# Shaping a nanobody against a KTSC domain

The target, a KTSC domain-containing protein from Dawidia soli: MDRYKNLQGNSGITSYSIERDSIIVAFKGGHTYKYNHAITGKEHVQNMKTLAREGRGLSTYISRYVKDLYAEQVS

The starting binder, a nanobody: QVQLQESGGGLVQPGGSLRLSCAASGSIDDDWLMGWYRQAPGKQREQVATIIGETVPIYADSVKGRFTISRDNAKNTVYLQMNSLKPEDTAVYYCNAERPVSRGRVYESWGQGTQVTVSS

Structure prediction before any mutation:
């Protein structure tokens, strides 16, 4: 898991992990979700990977466009 | 405080192109989400294109492949390149800037709008 830079300073996201067809996102409070091409969609996963690397906008993107379309809750 | 000034609207024929600009003044940085919305008469304002984070564009399905949003942070300016324009693209185009503040709240600023008319 890579630390989310949180450059905006107000994200609930702490870390992420990038895989070929998915991204895993960990939130404050210990909840972790996997988003993949099959359930979430390829375009969403690609955008989420880019935002995770940039360190800003990821939680906004999830809340506005992805919402609860995760493939599984890992923890 | 952020103020937004749109420019570049006008009258074009179907198939034509326009480039809209939105210059931001005040204390704006990479934390602001910037984008374009449009409103046709009698319709609700709808998202056209937004830049999320630094580089991630989001487009309405009706404009994908025809419109390109870009951002120049050095100039605090967002551009909308509109190609292959159709009569249904006719609307007032508004620049929007949003800054997340807390608990899902955002501080918003809107430009005055610039008219785009696509007609033969």
């Amino acid at each position: 898991m890579d630390r989310y830079k949180n450059l905006q300073g107000n994200s609930g996201i702490t870390s992420y992990s990038i895989e070929r067809d998915s991204i895993i996102v960990a939130f404050k409070g210990g909840h972790t979700y996997k988003y993949n091409h099959a359930i979430t969609g390829k375009e969403h996963v690609q955008n989420m990977k880019t935002l995770a690397r940039e360190g800003r906008g990821l939680s906004t993107y999830i809340s506005r466009y992805v919402k609860d379309l995760y493939a599984e809750q890992v923890s | 405080q952020v103020q937004l000034q749109e420019s570049g609207g006008g009258l074009v024929q179907p198939g034509g192109s326009l480039r809209l600009s939105c210059a931001a003044s005040g204390s704006i940085d990479d934390d602001w989400l910037m984008g374009w919305y449009r409103q046709a008469p009698g319709k609700q304002r709808e998202q056209v294109a937004t830049i999320i984070g630094e580089t991630v564009p989001i487009y309405a399905d009706s404009v994908k492949g025809r419109f390109t949003i870009s951002r120049d942070n050095a100039k605090n300016t967002v551009y909308l390149q509109m190609n292959s324009l159709k009569p249904e693209d006719t609307a007032v185009y508004y620049c929007n800037a949003e800054r997340p503040v807390s608990r899902g709240r955002v501080y918003e600023s809107w430009g005055q709008g610039t008219q785009v008319t696509v007609s033969s």

The target's site combines helical residues, including L51, T60, Y61, R64 and Y65, with loop residues Q8, N10, R56 and G57. Numbering is sequential along each chain, not an antibody scheme. All structures and binding effects here are computed, not measured. Each design makes replacements in the incumbent, the best binder so far, and is compared with it.

## 1. V56T and I58T

In CDR2, V56 rests against target N47, T50 and L51, and I58 against target Y61 and Y65. The pair is predicted to impair binding severely, so the starting binder stays. No reliable pose emerges, but threonine's hydroxyl probably suits this largely nonpolar patch poorly.

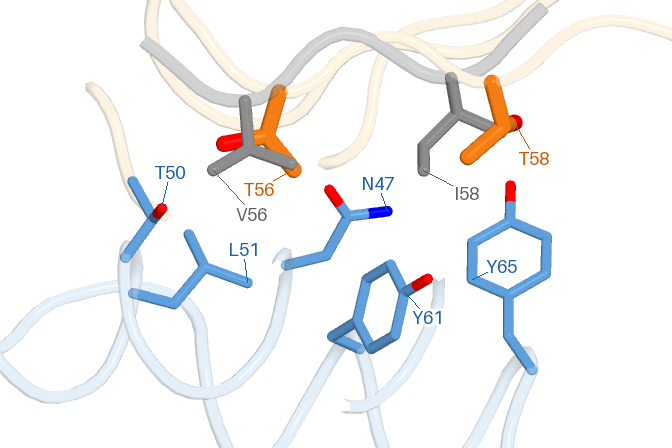
V56T and I58T near target N47, T50, L51, Y61 and Y65, with old side chains gray, new ones orange and target residues blue. Throughout, dashed lines are the polar contacts of just the one model drawn; the text counts only contacts that most of the models share.

## 2. I52L, E54Q and T55N

CDR2's I52 touches target L51, G57, Y61 and Y65. Binder E54 forms a salt bridge with target R56, while T55 hydrogen-bonds to target E54. These replacements are predicted to impair binding and are dropped. The pose is uncertain, though losing the charge that pairs with R56 may contribute.

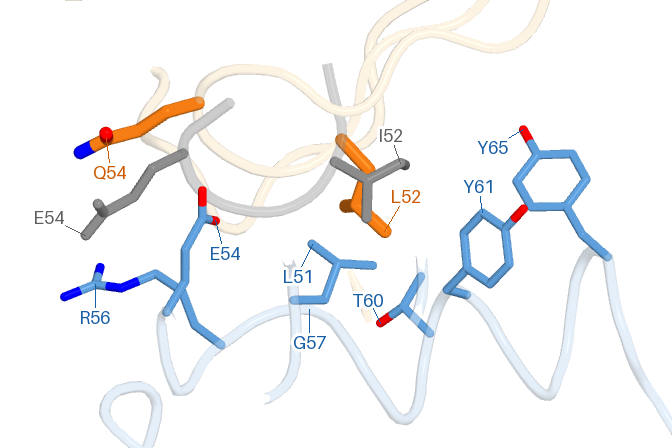
I52L and E54Q near target L51, E54, R56, Y61 and Y65.

## 3. D30L and V106L

CDR1's D30 forms a salt bridge and backbone hydrogen bond with target R56; CDR3's V106 has no lasting contact. The design is predicted to improve binding and becomes the incumbent. L30 lies against R56, while L106 remains unengaged. Leucine may suit the arginine's hydrocarbon stem, although neither replacement is tested alone.

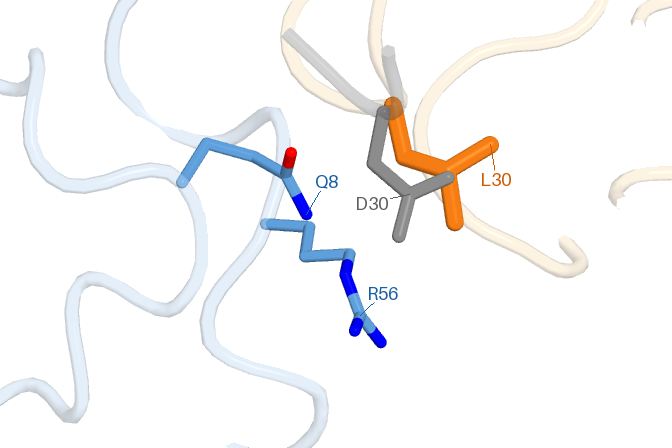
D30L near target Q8 and R56, with the old binder overlaid on the new pose.

## 4. D31H and I58W

CDR1's D31 touches target Q8 and hydrogen-bonds to G57 and T60, and binder I58 meets the target's tyrosines. Predicted binding is greatly impaired, and the incumbent stands. Without a dependable pose, crowding by the larger rings is only a guess.

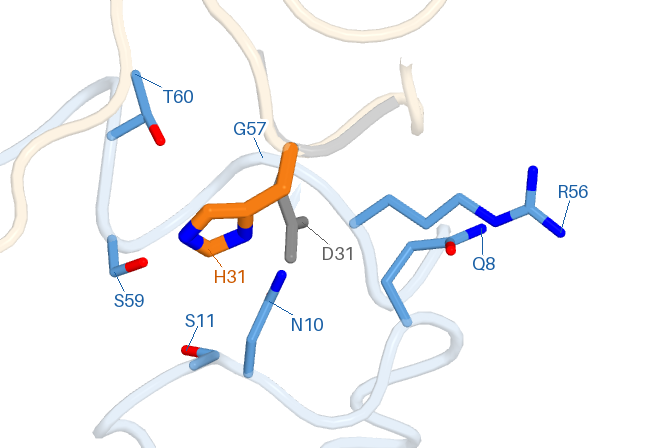
D31H near target Q8, N10, G57 and T60.

## 5. D29T and E54Y

CDR1's D29 leans on target Q8, and binder E54 pairs with target R56. Together, the replacements are predicted to impair binding and are discarded. T29 adds a hydrogen bond to Q8, but Y54 loses steady contact. The missing salt bridge is a plausible cost.

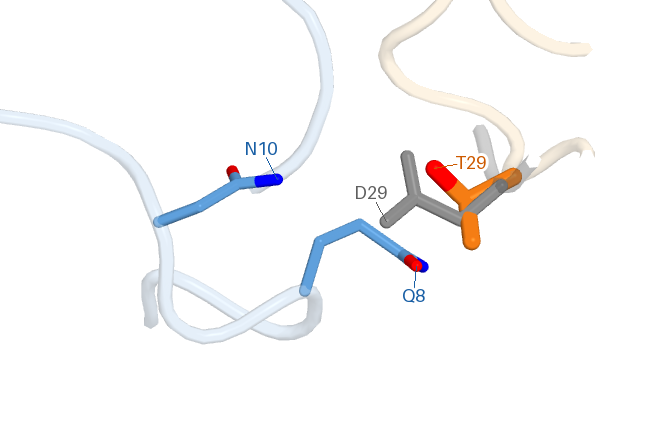
D29T near target Q8 and N10.

## 6. D31N and E54W

Binder D31 contacts target Q8, G57 and T60, while binder E54 bonds to target E54 through its backbone and pairs with R56. This design is predicted to impair binding and is set aside. Its pose is unresolved, but removing acids near R56 may be unfavorable.

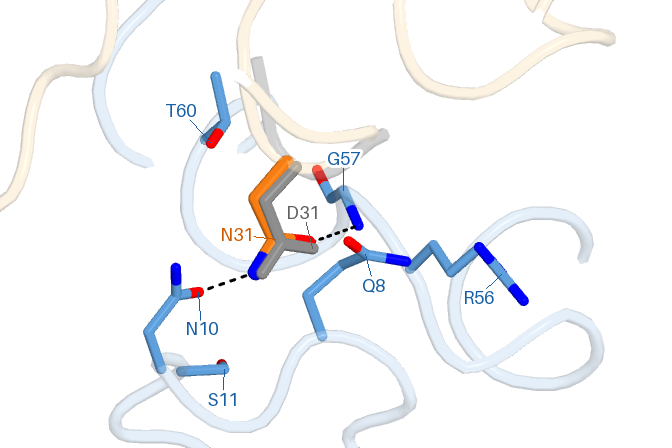
D31N near target Q8, R56, G57 and T60.

## 7. G53I and P100I

CDR2's G53 grazes target L51, E54 and R56; CDR3's P100 rests on target T60 and S63. Predicted binding is essentially unchanged, so the incumbent remains. I53 fits against L51 and R56, and I100 keeps only S63. Binder D31 exchanges its hydrogen bonds for a salt bridge with R56, so gains and losses may cancel.

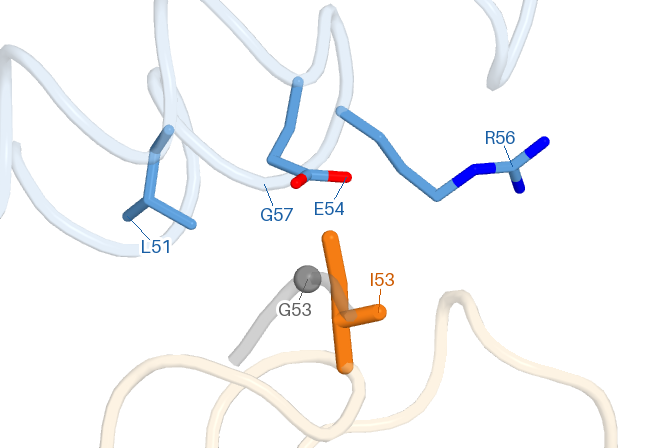
G53I near target L51, E54, R56 and G57.

## 8. L33F and E98N

CDR1's L33 lies against target R64 and Y65, and CDR3's E98 forms a salt bridge with R64. The pair is predicted to improve binding greatly and is carried forward. F33 meets target G57 and T60, while N98 hydrogen-bonds to R64. Binder D31 and K64 regain salt bridges with target R56 and E43, so the benefit may be spread across the interface.

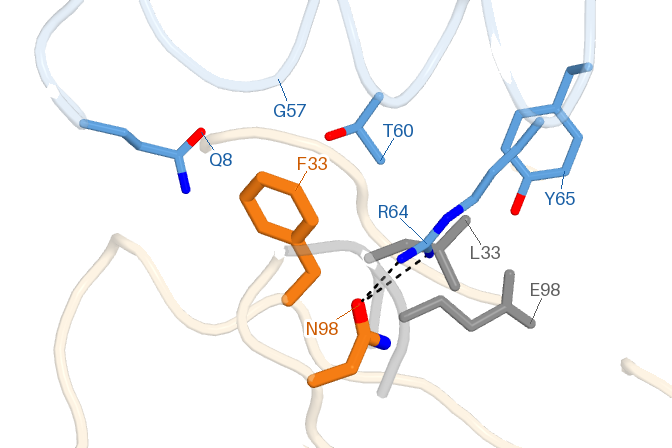
L33F and E98N near target G57, T60, R64 and Y65.

## 9. N98M and G104L

In CDR3, N98 hydrogen-bonds to target R64, while G104 makes no consistent contact. The replacements are predicted to impair binding sharply and are dropped. M98 touches target T60 and R64, L104 reaches target K67 and D68, and the pose shifts. The added bulk may displace the binder from a better fit.

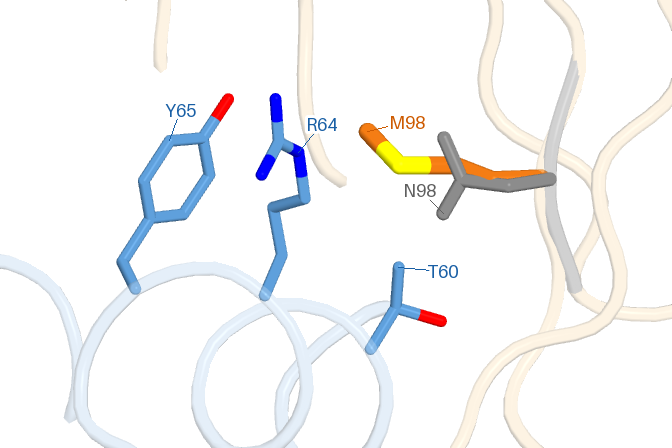
N98M near target T60, R64 and Y65, with the old binder overlaid on the new pose.

## 10. F33L, R99V and S102E

Binder F33 touches target G57 and T60. In CDR3, R99 has no stable partner and S102 brushes target N10. This combination is predicted to improve binding, making it the incumbent. L33 returns to target R64 and Y65, and binder D29 gains hydrogen bonds to Q8 and N10. V99 and E102 make no steady contact, so any contribution is probably indirect. Phenylalanine is evidently dispensable at 33.

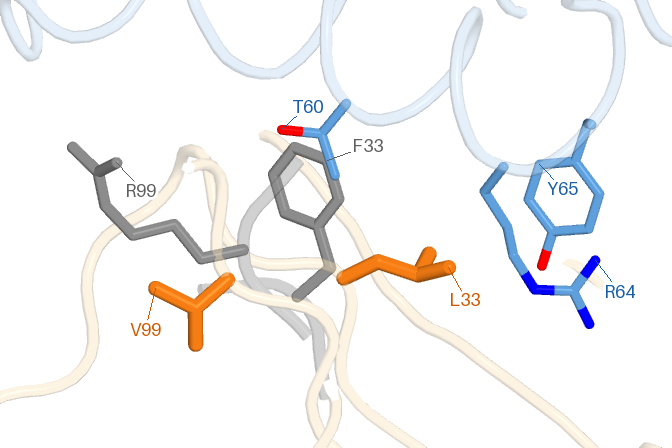
F33L and R99V with target T60, R64 and Y65, the old binder overlaid on the new pose.

## 11. D29T and L33I

Binder D29 hydrogen-bonds to target Q8 and N10, and L33 meets target R64 and Y65. Predicted binding is heavily impaired; the incumbent stays. T29 disengages, and I33 touches only target T60. Both new side chains branch near the backbone, which may distort CDR1.

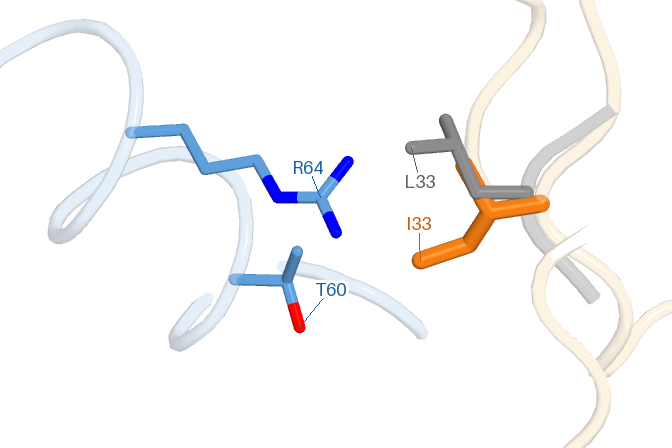
L33I near target T60 and R64, with the old binder overlaid on the new pose.

## 12. G53N and N98D

Binder G53 skims target L51, E54 and R56, and N98 now only grazes target T60 and R64. The design is predicted to impair binding substantially and is discarded. N53 hydrogen-bonds to target E54 and R56, and D98 forms a salt bridge with R64. These gains may not repay the cost of stripping water from polar groups, and CDR1 loses contacts with target Q8.

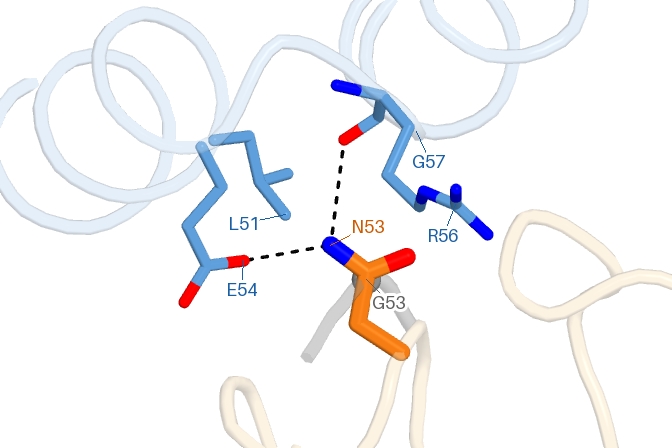
G53N near target L51, E54, R56 and G57.

## 13. D29Q and P57R

Binder D29 engages target Q8 and N10, whereas CDR2's P57 has no persistent contact. The pair is predicted to improve binding and is adopted. Q29 keeps a hydrogen bond to Q8, R57 finds no partner, and binder I58 regains target Y65. With other contacts lost, the reason for the gain is unclear.

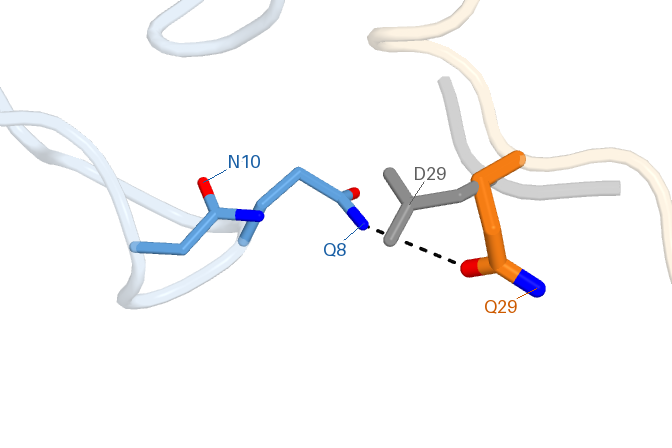
D29Q near target Q8 and N10.

## 14. L30S and P100R

Binder L30 lies along target R56, and P100 lightly touches target N10 and T60. These replacements are predicted to impair binding strongly and are not kept. R100 hydrogen-bonds to target N10, S59 and S63, but S30 disengages and binder D31 loses its contacts. Loosening CDR1 probably outweighs the new bonds.

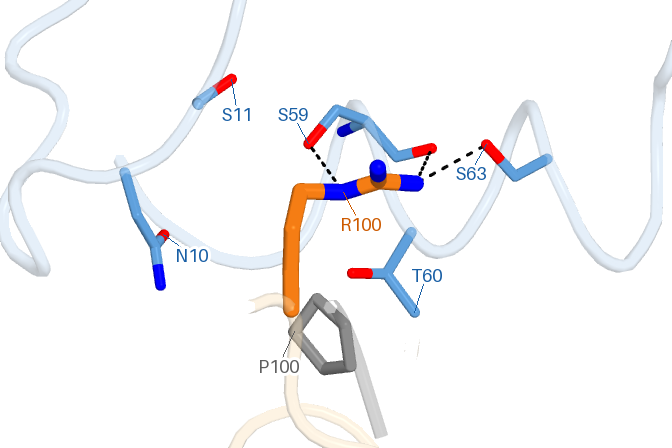
P100R near target N10, S59, T60 and S63.

## 15. L33Y and I52V

Binder L33 meets target R64 and Y65, while I52 sits against target L51, G57 and T60. Predicted binding is markedly impaired, leaving the incumbent in place. Y33 hydrogen-bonds to R64 but leaves Y65, and V52 trades T60 for Y61. Since phenylalanine is tolerated at 33, the added hydroxyl or the smaller valine seems a likelier cause than the ring.

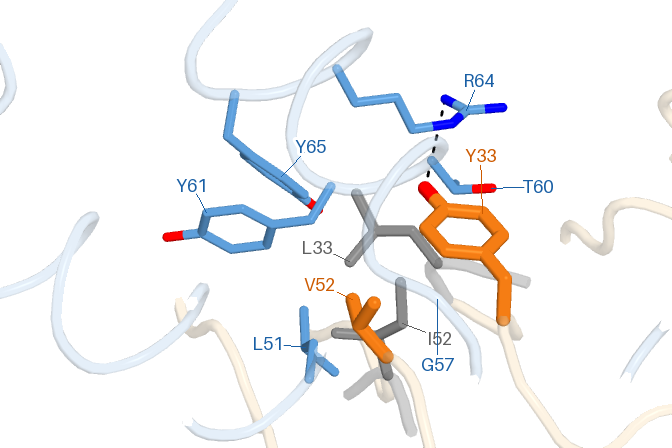
I52V and L33Y near target L51, G57, T60, Y61, R64 and Y65.

## 16. T55A and P100D

Binder T55 hydrogen-bonds to target E54 through both side chain and backbone, and P100 brushes target N10 and T60. The design is predicted to impair binding severely and is dropped. A55 keeps only the backbone bond, while D100 hydrogen-bonds to target T60 and S63. Losing the hydroxyl or partly burying a charge could explain the result.

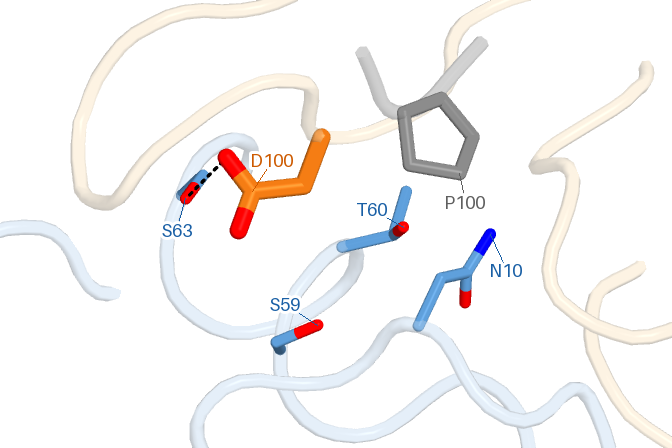
P100D near target N10, S59, T60 and S63.

## What the target wants

The best binder overall is design 13: QVQLQESGGGLVQPGGSLRLSCAASGSIQLDWLMGWYRQAPGKQREQVATIIGETVRIYADSVKGRFTISRDNAKNTVYLQMNSLKPEDTAVYYCNANVPVERGRLYESWGQGTQVTVSS

It carries D29Q, D30L, P57R, E98N, R99V, S102E and V106L, and is predicted to bind far better than the start, with a confidently modelled interface.

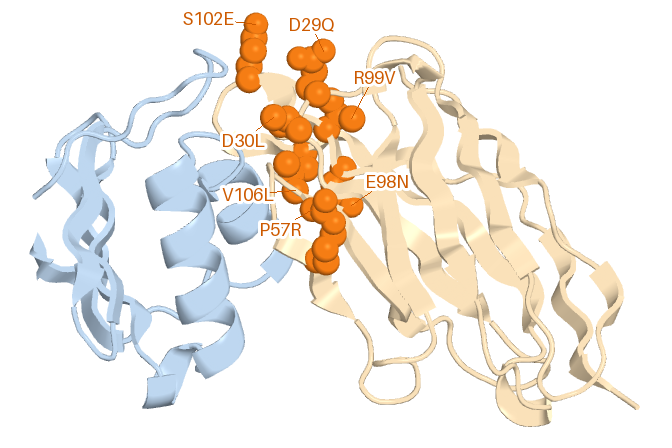
The final complex, target pale blue and binder pale orange, with side chains that differ from the start as orange spheres.

Because replacements come in groups, individual preferences are inferences. The predictions favor aliphatic side chains at binder 52, 56 and 58 against the target patch around L51, Y61 and Y65. Leucines at binder 30, 33 and 106 cover target R56, R64 and their neighbors.

Around this core, they favor binder Q29 and D31 facing target Q8 and N10, glutamate at binder 54 pairing with target R56, and threonine at 55 bonding to target E54. In the framework, Y37 bonds to target R64, Q47 to target Y65, and K64 to target E43. At binder 98, neutral asparagine appears preferable to an acid.

The predictions discourage polar or oversized groups in the core, threonine at binder 29, charges at 100 and loss of the acids at 31 and 54. They also warn against adding hydrogen bonds at the expense of CDR1's existing fit.